# Substitutions in a minibinder against a bacterial ferredoxin

The surface covered by the binder lies on a ferredoxin from Pseudomonadota and is formed by short helices and cysteine-rich loops. It mixes aromatic and sulfur-containing side chains with scattered charges. The binder is a helical protein of 85 residues.

Target sequence: MIELIYHDLCSGCGKCVEVCPTNALQLDAQAKPRIGDQQACQTCFMCELYCTSDALYVDPDCEQARHPDPDVVRNAGLLGQYRRDSGWDEWATDPTHSNQHWRMDGIFALARGLAETPSTPTDIQ

Starting binder sequence: GHHLKSENALPALRIKLRELRSPAKRGRKKTAKEILRNMRKLLKTLKKSEFEEEGKAILREGMEIIAEAFGDKKPQEEYKDVLDN

The predicted pose of the binder on its target:
């Protein structure tokens, strides 16, 4: 679910609210995005894909709020990772990120409180 | 969450279906199934809308990708509640 908005990074473009399929994200009186109803979040990552400022963090846990530490998330380099590894817009031609959704395993492990083992292309189970 | 924008939920499902293909192709079963679970949640927001049947078709395609890549047909049984209603 949507967990964090970094207002110091946000440009105020409102694109995340526009693309949100619900009322989970809303504009405040200053036309800045806010988490209006976290339980309405569908964990679709649309807001991250369209955020060119990398100002949003969506946790892959679609059932429970995780309440992550904003400084831990920022310092872990997780901001904009879904957009990059999806090959979105400017990342479409970067071979290190384009079509790399399998790298989301690290974000899923963090959300579940599990340490991720090094990823391989082999799926044993 | 009663303020649904079904015009946004359907594009979100299509993006999830596109993004499911990479972990499926690379043998990342857990990641692919997590994306499919999120697609199921999105489909629930389309119920009783004019887009419900198209949303179901997108979810079925995602389940077929997982079945083809991993031989895992459990999603077809687990998600019957959203497909049959």

All structures and outcomes here are a model's predictions, plausible but untested by experiment. Each variant changes one binder residue and is compared with the running best. At first that is the starting design, which the model cannot place reliably on the target.

## 1. p.Gly27Ala

Gly27 sits in a binder loop and has no established target partner. Alanine here is expected to reduce affinity and is not kept. The pose remains uncertain, so contacts offer no explanation.

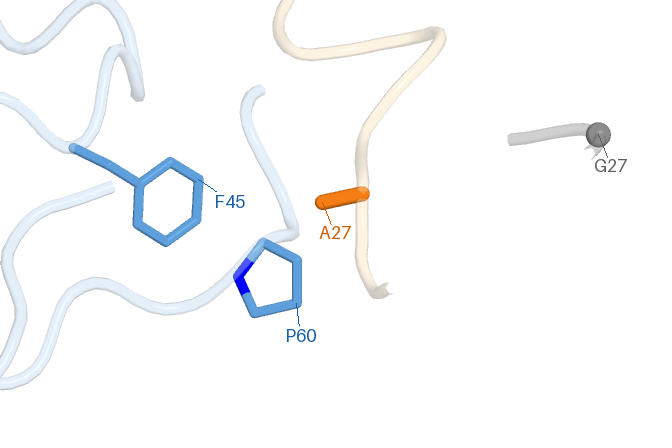
Overlay of p.Gly27Ala near target Phe45 and Pro60, with the old side chain gray, the new one orange and target residues blue. Only one of the repeated predictions is pictured each time, with dashes for its possible hydrogen bonds; only those that persist from model to model count as bonds in the text.

## 2. p.Lys5Val

Valine replaces Lys5, a binder loop residue with no assignable contacts. The variant is predicted to bind more weakly and is dropped. It too lacks a dependable pose, leaving the cause open.

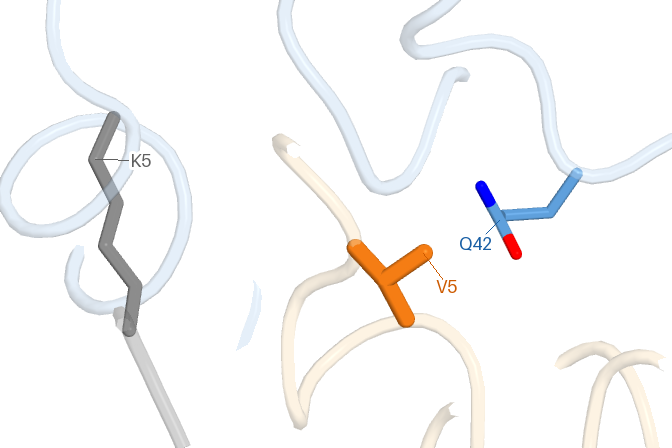
Overlay of p.Lys5Val beside target Gln42.

## 3. p.Glu19Asp

This substitution shortens an acidic side chain in binder helix 1 whose partners are undefined. The result is a poorer predicted binder, still without a clear placement. Glutamate stays.

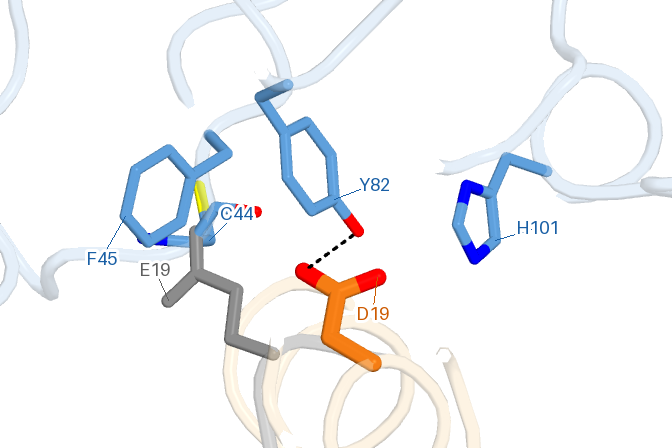
Overlay of p.Glu19Asp near target Cys44, Phe45, Tyr82 and His101.

## 4. p.Leu42Phe

Leu42, in binder helix 2 and without reliable contacts, becomes aromatic. Predicted affinity is about the same, and leucine is retained. The ring only grazes target Gln42, probably too lightly to matter.

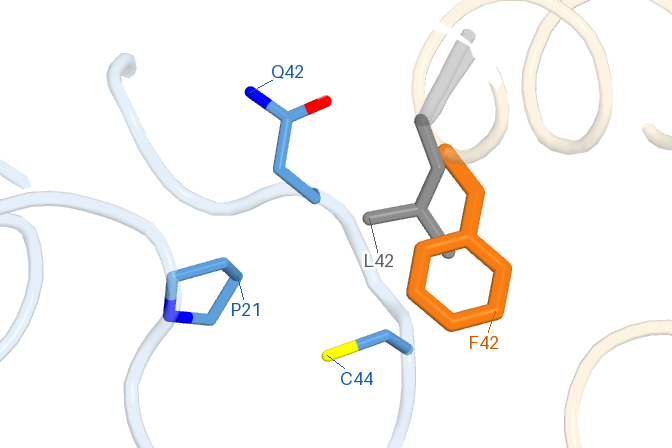
Position of p.Leu42Phe relative to target Pro21, Gln42 and Cys44.

## 5. p.Asn8Leu

Leucine removes the amide from Asn8 in binder helix 1, whose contacts are unresolved. The variant is expected to be a weaker binder and is set aside. No trustworthy pose emerges to show why.

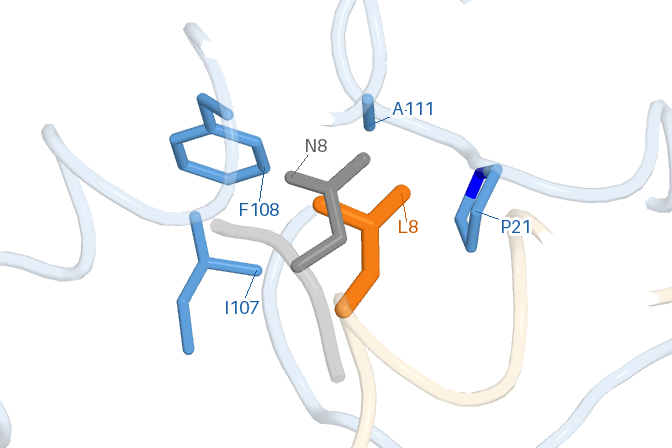
Overlay of p.Asn8Leu near target Pro21, Ile107 and Phe108.

## 6. p.Lys16Asn

Lys16, also without a defined partner in binder helix 1, becomes shorter and neutral. This is expected to reduce affinity, so lysine remains. The complex is again too uncertain to interpret.

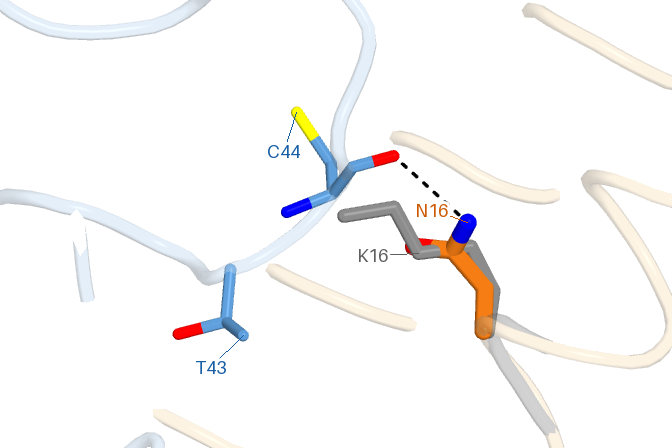
Overlay of p.Lys16Asn beside target Thr43 and Cys44.

## 7. p.Pro23Leu

Pro23 lies in binder helix 1, with no settled contact. With leucine there, the variant is predicted to bind more tightly and becomes the running best.

The binder now has a credible pose, with Leu23 against target Trp102 and Asp105. Leucine offers a nonpolar surface to the tryptophan ring and restores the backbone NH that proline lacks. Better packing and a steadier helix may both contribute.

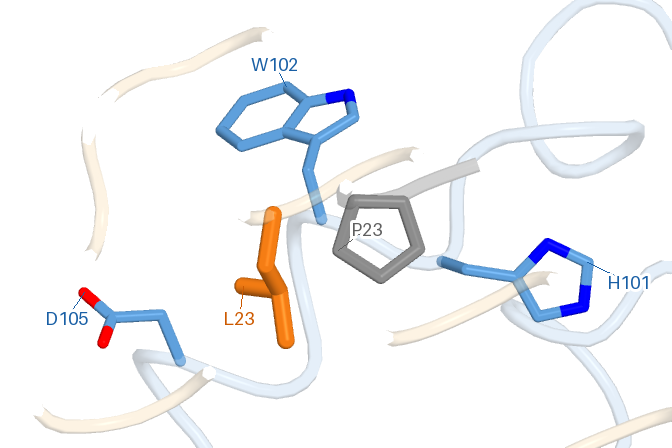
View of p.Pro23Leu with target His101, Trp102 and Asp105.

## 8. p.Leu23Tyr

Tyrosine replaces the binder leucine that rests on target Trp102 and Asp105. The variant is a poorer predicted binder, so Leu23 stays. The pose becomes uncertain again, suggesting that a long, rigid ring fits less well here than a branched aliphatic group.

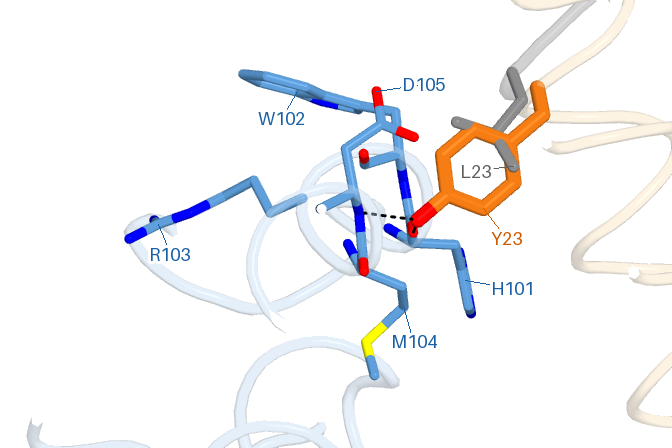
View of p.Leu23Tyr near target Trp102, Met104 and Asp105.

## 9. p.Ile15Tyr

Ile15, in binder helix 1, touches target Trp88. Tyrosine is expected to enhance affinity greatly, and this variant takes over as the running best.

Tyr15 reaches target Met46, Leu49, Tyr82, Ser86, Trp88 and His101. It hydrogen-bonds to His101 and to both the side chain and backbone of Ser86. Binder Arg37 also gains contact with target Glu63. The ring probably fills a largely hydrophobic pocket that isoleucine only begins to enter, while the hydroxyl finds polar partners.

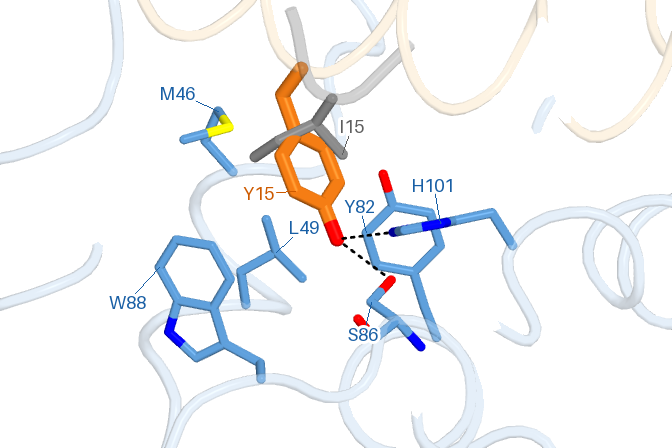
View of p.Ile15Tyr among target Met46, Leu49, Tyr82, Ser86, Trp88 and His101.

## 10. p.Glu19Gln

Binder Glu19 now hydrogen-bonds to target Tyr82 and lies against Tyr82 and His101. Its neutral counterpart, glutamine, gives a variant predicted to bind more weakly, which is not adopted.

Gln19 keeps those contacts, but binder Tyr15 loses its hydrogen bond to target His101, and binder Arg37 loses its packing and salt bridge with target Glu63. The carboxylate may be the better hydrogen-bond acceptor and help hold the wider interface in place.

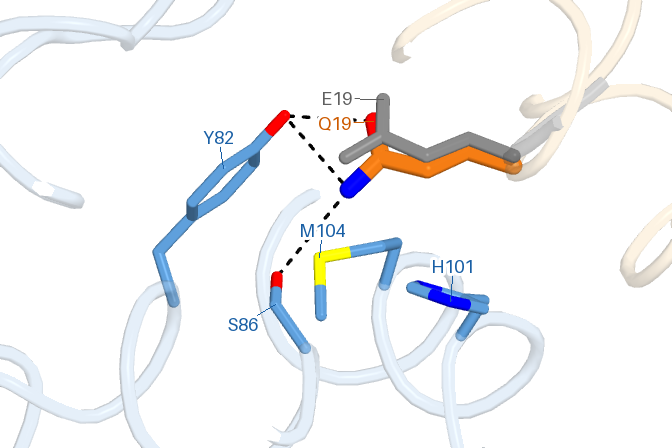
View of p.Glu19Gln with target Tyr82, His101 and Met104.

## 11. p.Thr31Trp

Thr31, in binder helix 2, nestles against target Met104, Asp105 and Phe108 and hydrogen-bonds to Asp105. Tryptophan here yields a much poorer predicted binder, and threonine is kept.

Trp31 contacts target Pro60, Asp105, Phe108 and Arg112, and binder Asn38 gains a hydrogen bond to the Pro60 backbone. However, the Asp105 hydrogen bond disappears, and binder Glu34 and Ile35 leave target Phe108. The bulky indole seems to displace its neighbors from a surface that threonine already fits.

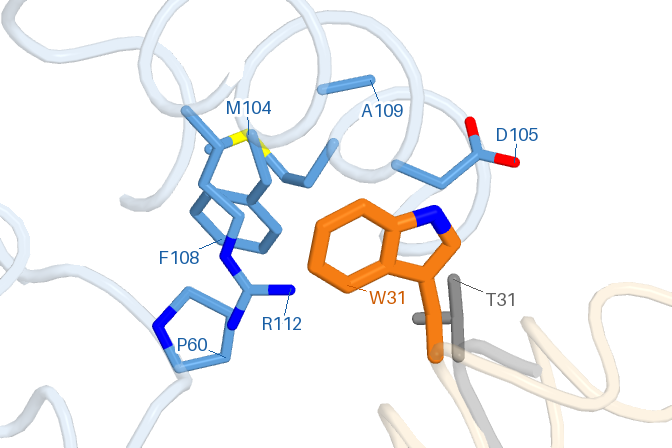
View of p.Thr31Trp near target Pro60, Asp105, Phe108 and Arg112.

## 12. p.Asn38Tyr

Further along binder helix 2, Asn38 touches target Thr43 and Cys62. The tyrosine variant is expected to be a far stronger binder and is the new running best.

Tyr38 keeps these partners, adds target Phe45, Pro60 and Phe108, and hydrogen-bonds to the Pro60 backbone. Binder Ile35 gains contact with target Met104. The ring likely occupies nonpolar space beyond asparagine's reach, outweighing the loss of binder Tyr15's contacts with target Ser86 and of binder Arg37's packing with target Glu63.

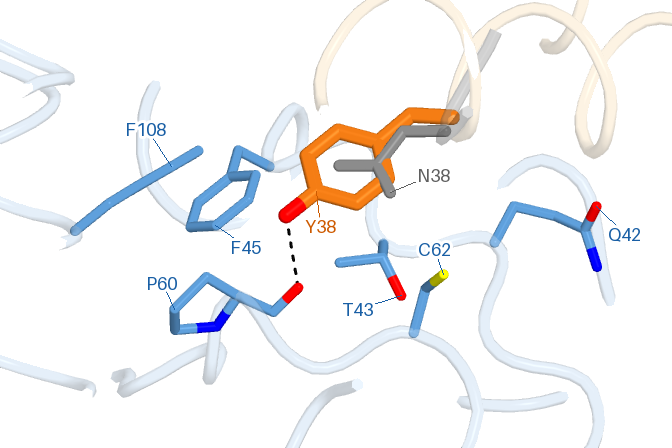
View of p.Asn38Tyr among target Thr43, Phe45, Pro60, Cys62 and Phe108.

## 13. p.Glu19Lys

This substitution reverses the charge of binder Glu19, which hydrogen-bonds to target Tyr82 and contacts Tyr82, His101 and Met104. It is expected to reduce affinity sharply and is discarded. The model can no longer place the binder reliably. Lysine's charged amine cannot accept a hydrogen bond, which may be what this site requires.

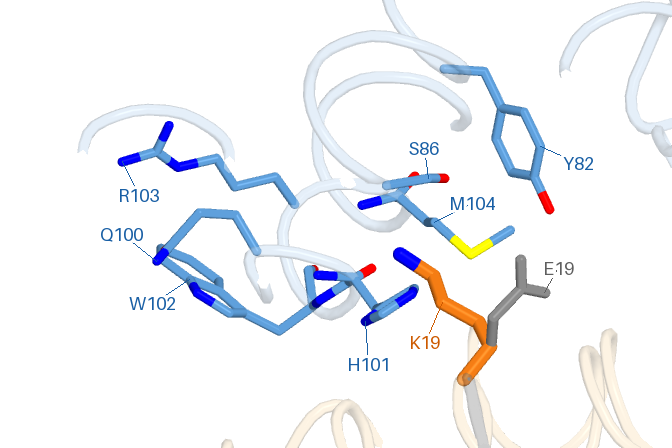
Overlay of p.Glu19Lys near target Tyr82, His101 and Met104.

## 14. p.Asn8Asp

Binder Asn8 now hydrogen-bonds to the backbone of target Glu18 and Cys20 and sits against Val19, Cys20 and Pro21. With aspartate, the variant is predicted to bind much more weakly, so Asn8 remains.

No dependable pose survives. Asparagine probably donates hydrogen bonds to backbone carbonyls, which neither aspartate nor the earlier leucine can do with its side chain.

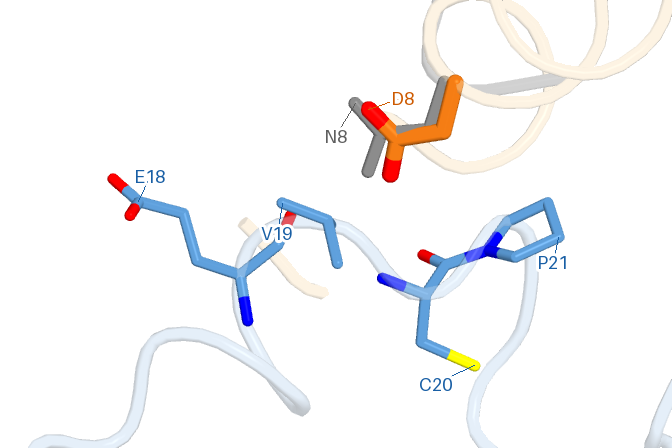
Overlay of p.Asn8Asp beside target Glu18, Val19, Cys20 and Pro21.

## 15. p.Gly1Gln

Gly1, at the binder's N terminus, makes no persistent contact with the target. Glutamine there produces a far poorer predicted binder and is not kept. The pose becomes uncertain, which contacts do not explain and which may reflect a fragile prediction.

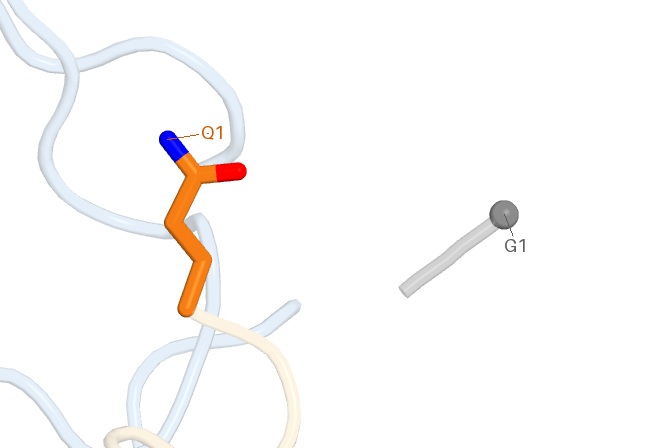
Overlay of p.Gly1Gln, with no target residue close enough to draw.

## 16. p.Glu19Leu

Leucine puts a nonpolar group in place of binder Glu19, the hydrogen-bond partner of target Tyr82 and neighbor of His101 and Met104. The variant is expected to be a much weaker binder, and glutamate stays.

Leu19 still touches target His101 and Met104 but loses Tyr82. Binder Lys16 also loses its hydrogen bonds to target Tyr82 and the Cys44 backbone, and binder Ile35 leaves target Met104. Together with the aspartate, glutamine and lysine variants, this suggests that both length and negative charge matter, although aspartate was tried before a pose was established.

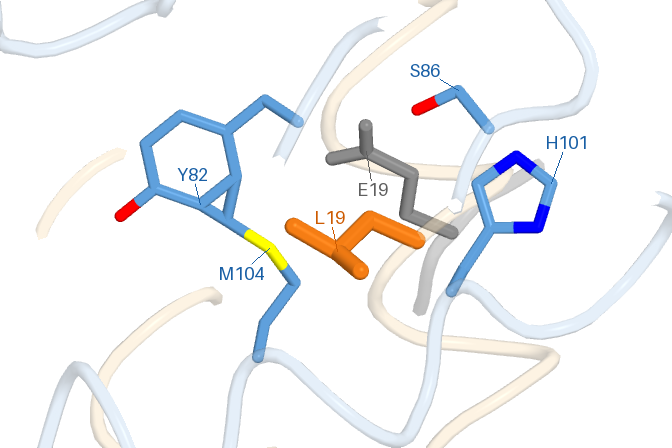
View of p.Glu19Leu with target Tyr82, His101 and Met104.

## 17. p.Lys16Gln

Binder Lys16 lies against target Cys44 and hydrogen-bonds to its backbone and to target Tyr82. Glutamine is expected to reduce affinity greatly and is not carried forward.

The pose shifts, and Gln16 bonds to the backbone of target Thr43 instead. Binder Tyr15 leaves target Met46, and binder Glu19 leaves target His101. Binder Lys30 moves away from the like charge of target Arg112, but that apparently does not compensate. Lysine's reach and charge, absent from both glutamine and asparagine, probably let it bridge its partners.

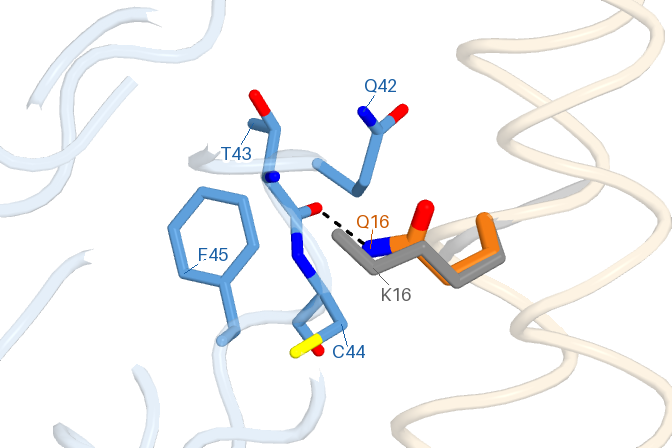
Overlay of p.Lys16Gln near target Thr43, Cys44 and Phe45.

## 18. p.Glu34Asp

Glu34, in binder helix 2, forms a salt bridge with target Arg112. Shortening it leaves predicted affinity essentially unchanged, and the running best keeps glutamate. Asp34 preserves the salt bridge, so charge seems to matter more than length here.

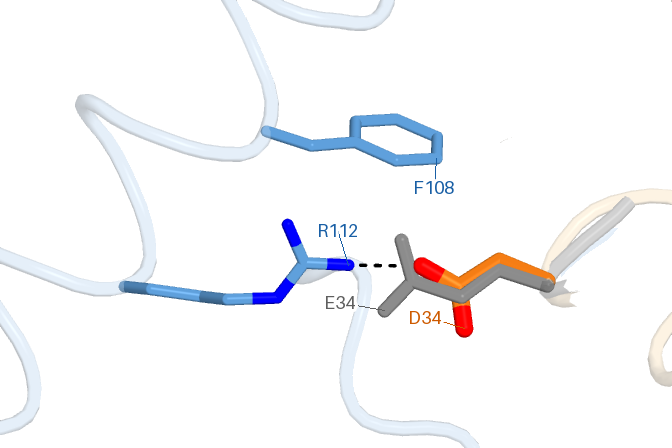
View of p.Glu34Asp with target Phe108 and Arg112.

## What this target wants from a binder

The best design overall is variant 12, p.Ile15Tyr/p.Pro23Leu/p.Asn38Tyr. It is predicted to bind far more tightly than the starting design, with a confidently modelled interface.

Final binder sequence: GHHLKSENALPALRYKLRELRSLAKRGRKKTAKEILRYMRKLLKTLKKSEFEEEGKAILREGMEIIAEAFGDKKPQEEYKDVLDN

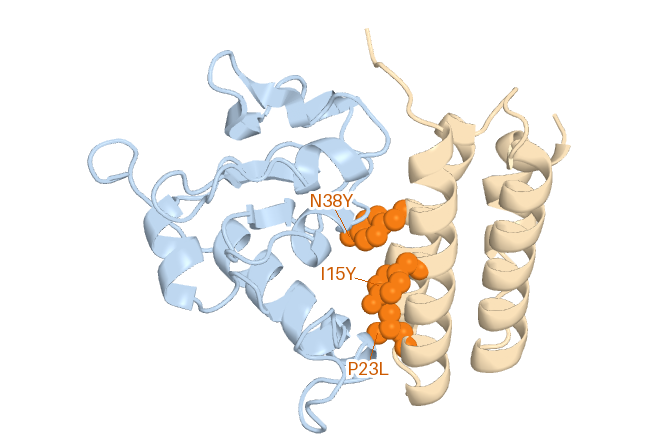
The whole final complex, with the target pale blue, the binder pale orange and the side chains that differ from the start as orange spheres.

The predictions favor an aromatic anchor on each binder helix. Tyr15 fills the pocket formed by target Met46, Leu49, Trp88 and His101, while Tyr38 lies among target Phe45, Pro60, Cys62 and Phe108. Binder position 23 does best with leucine against target Trp102, and position 31 with a small, polar threonine beside target Asp105.

Around these anchors, the favored polar residues are specific: binder Asn8 for the backbone of target Glu18 and Cys20, binder Lys16 for target Cys44 and Tyr82, and binder Glu19 for target Tyr82. Either acidic residue at binder position 34 pairs with target Arg112.

The predictions argue against proline or tyrosine at binder position 23, tryptophan at 31, loss of the amide at 8, and shortening or neutralizing the charged side chains at 16 and 19.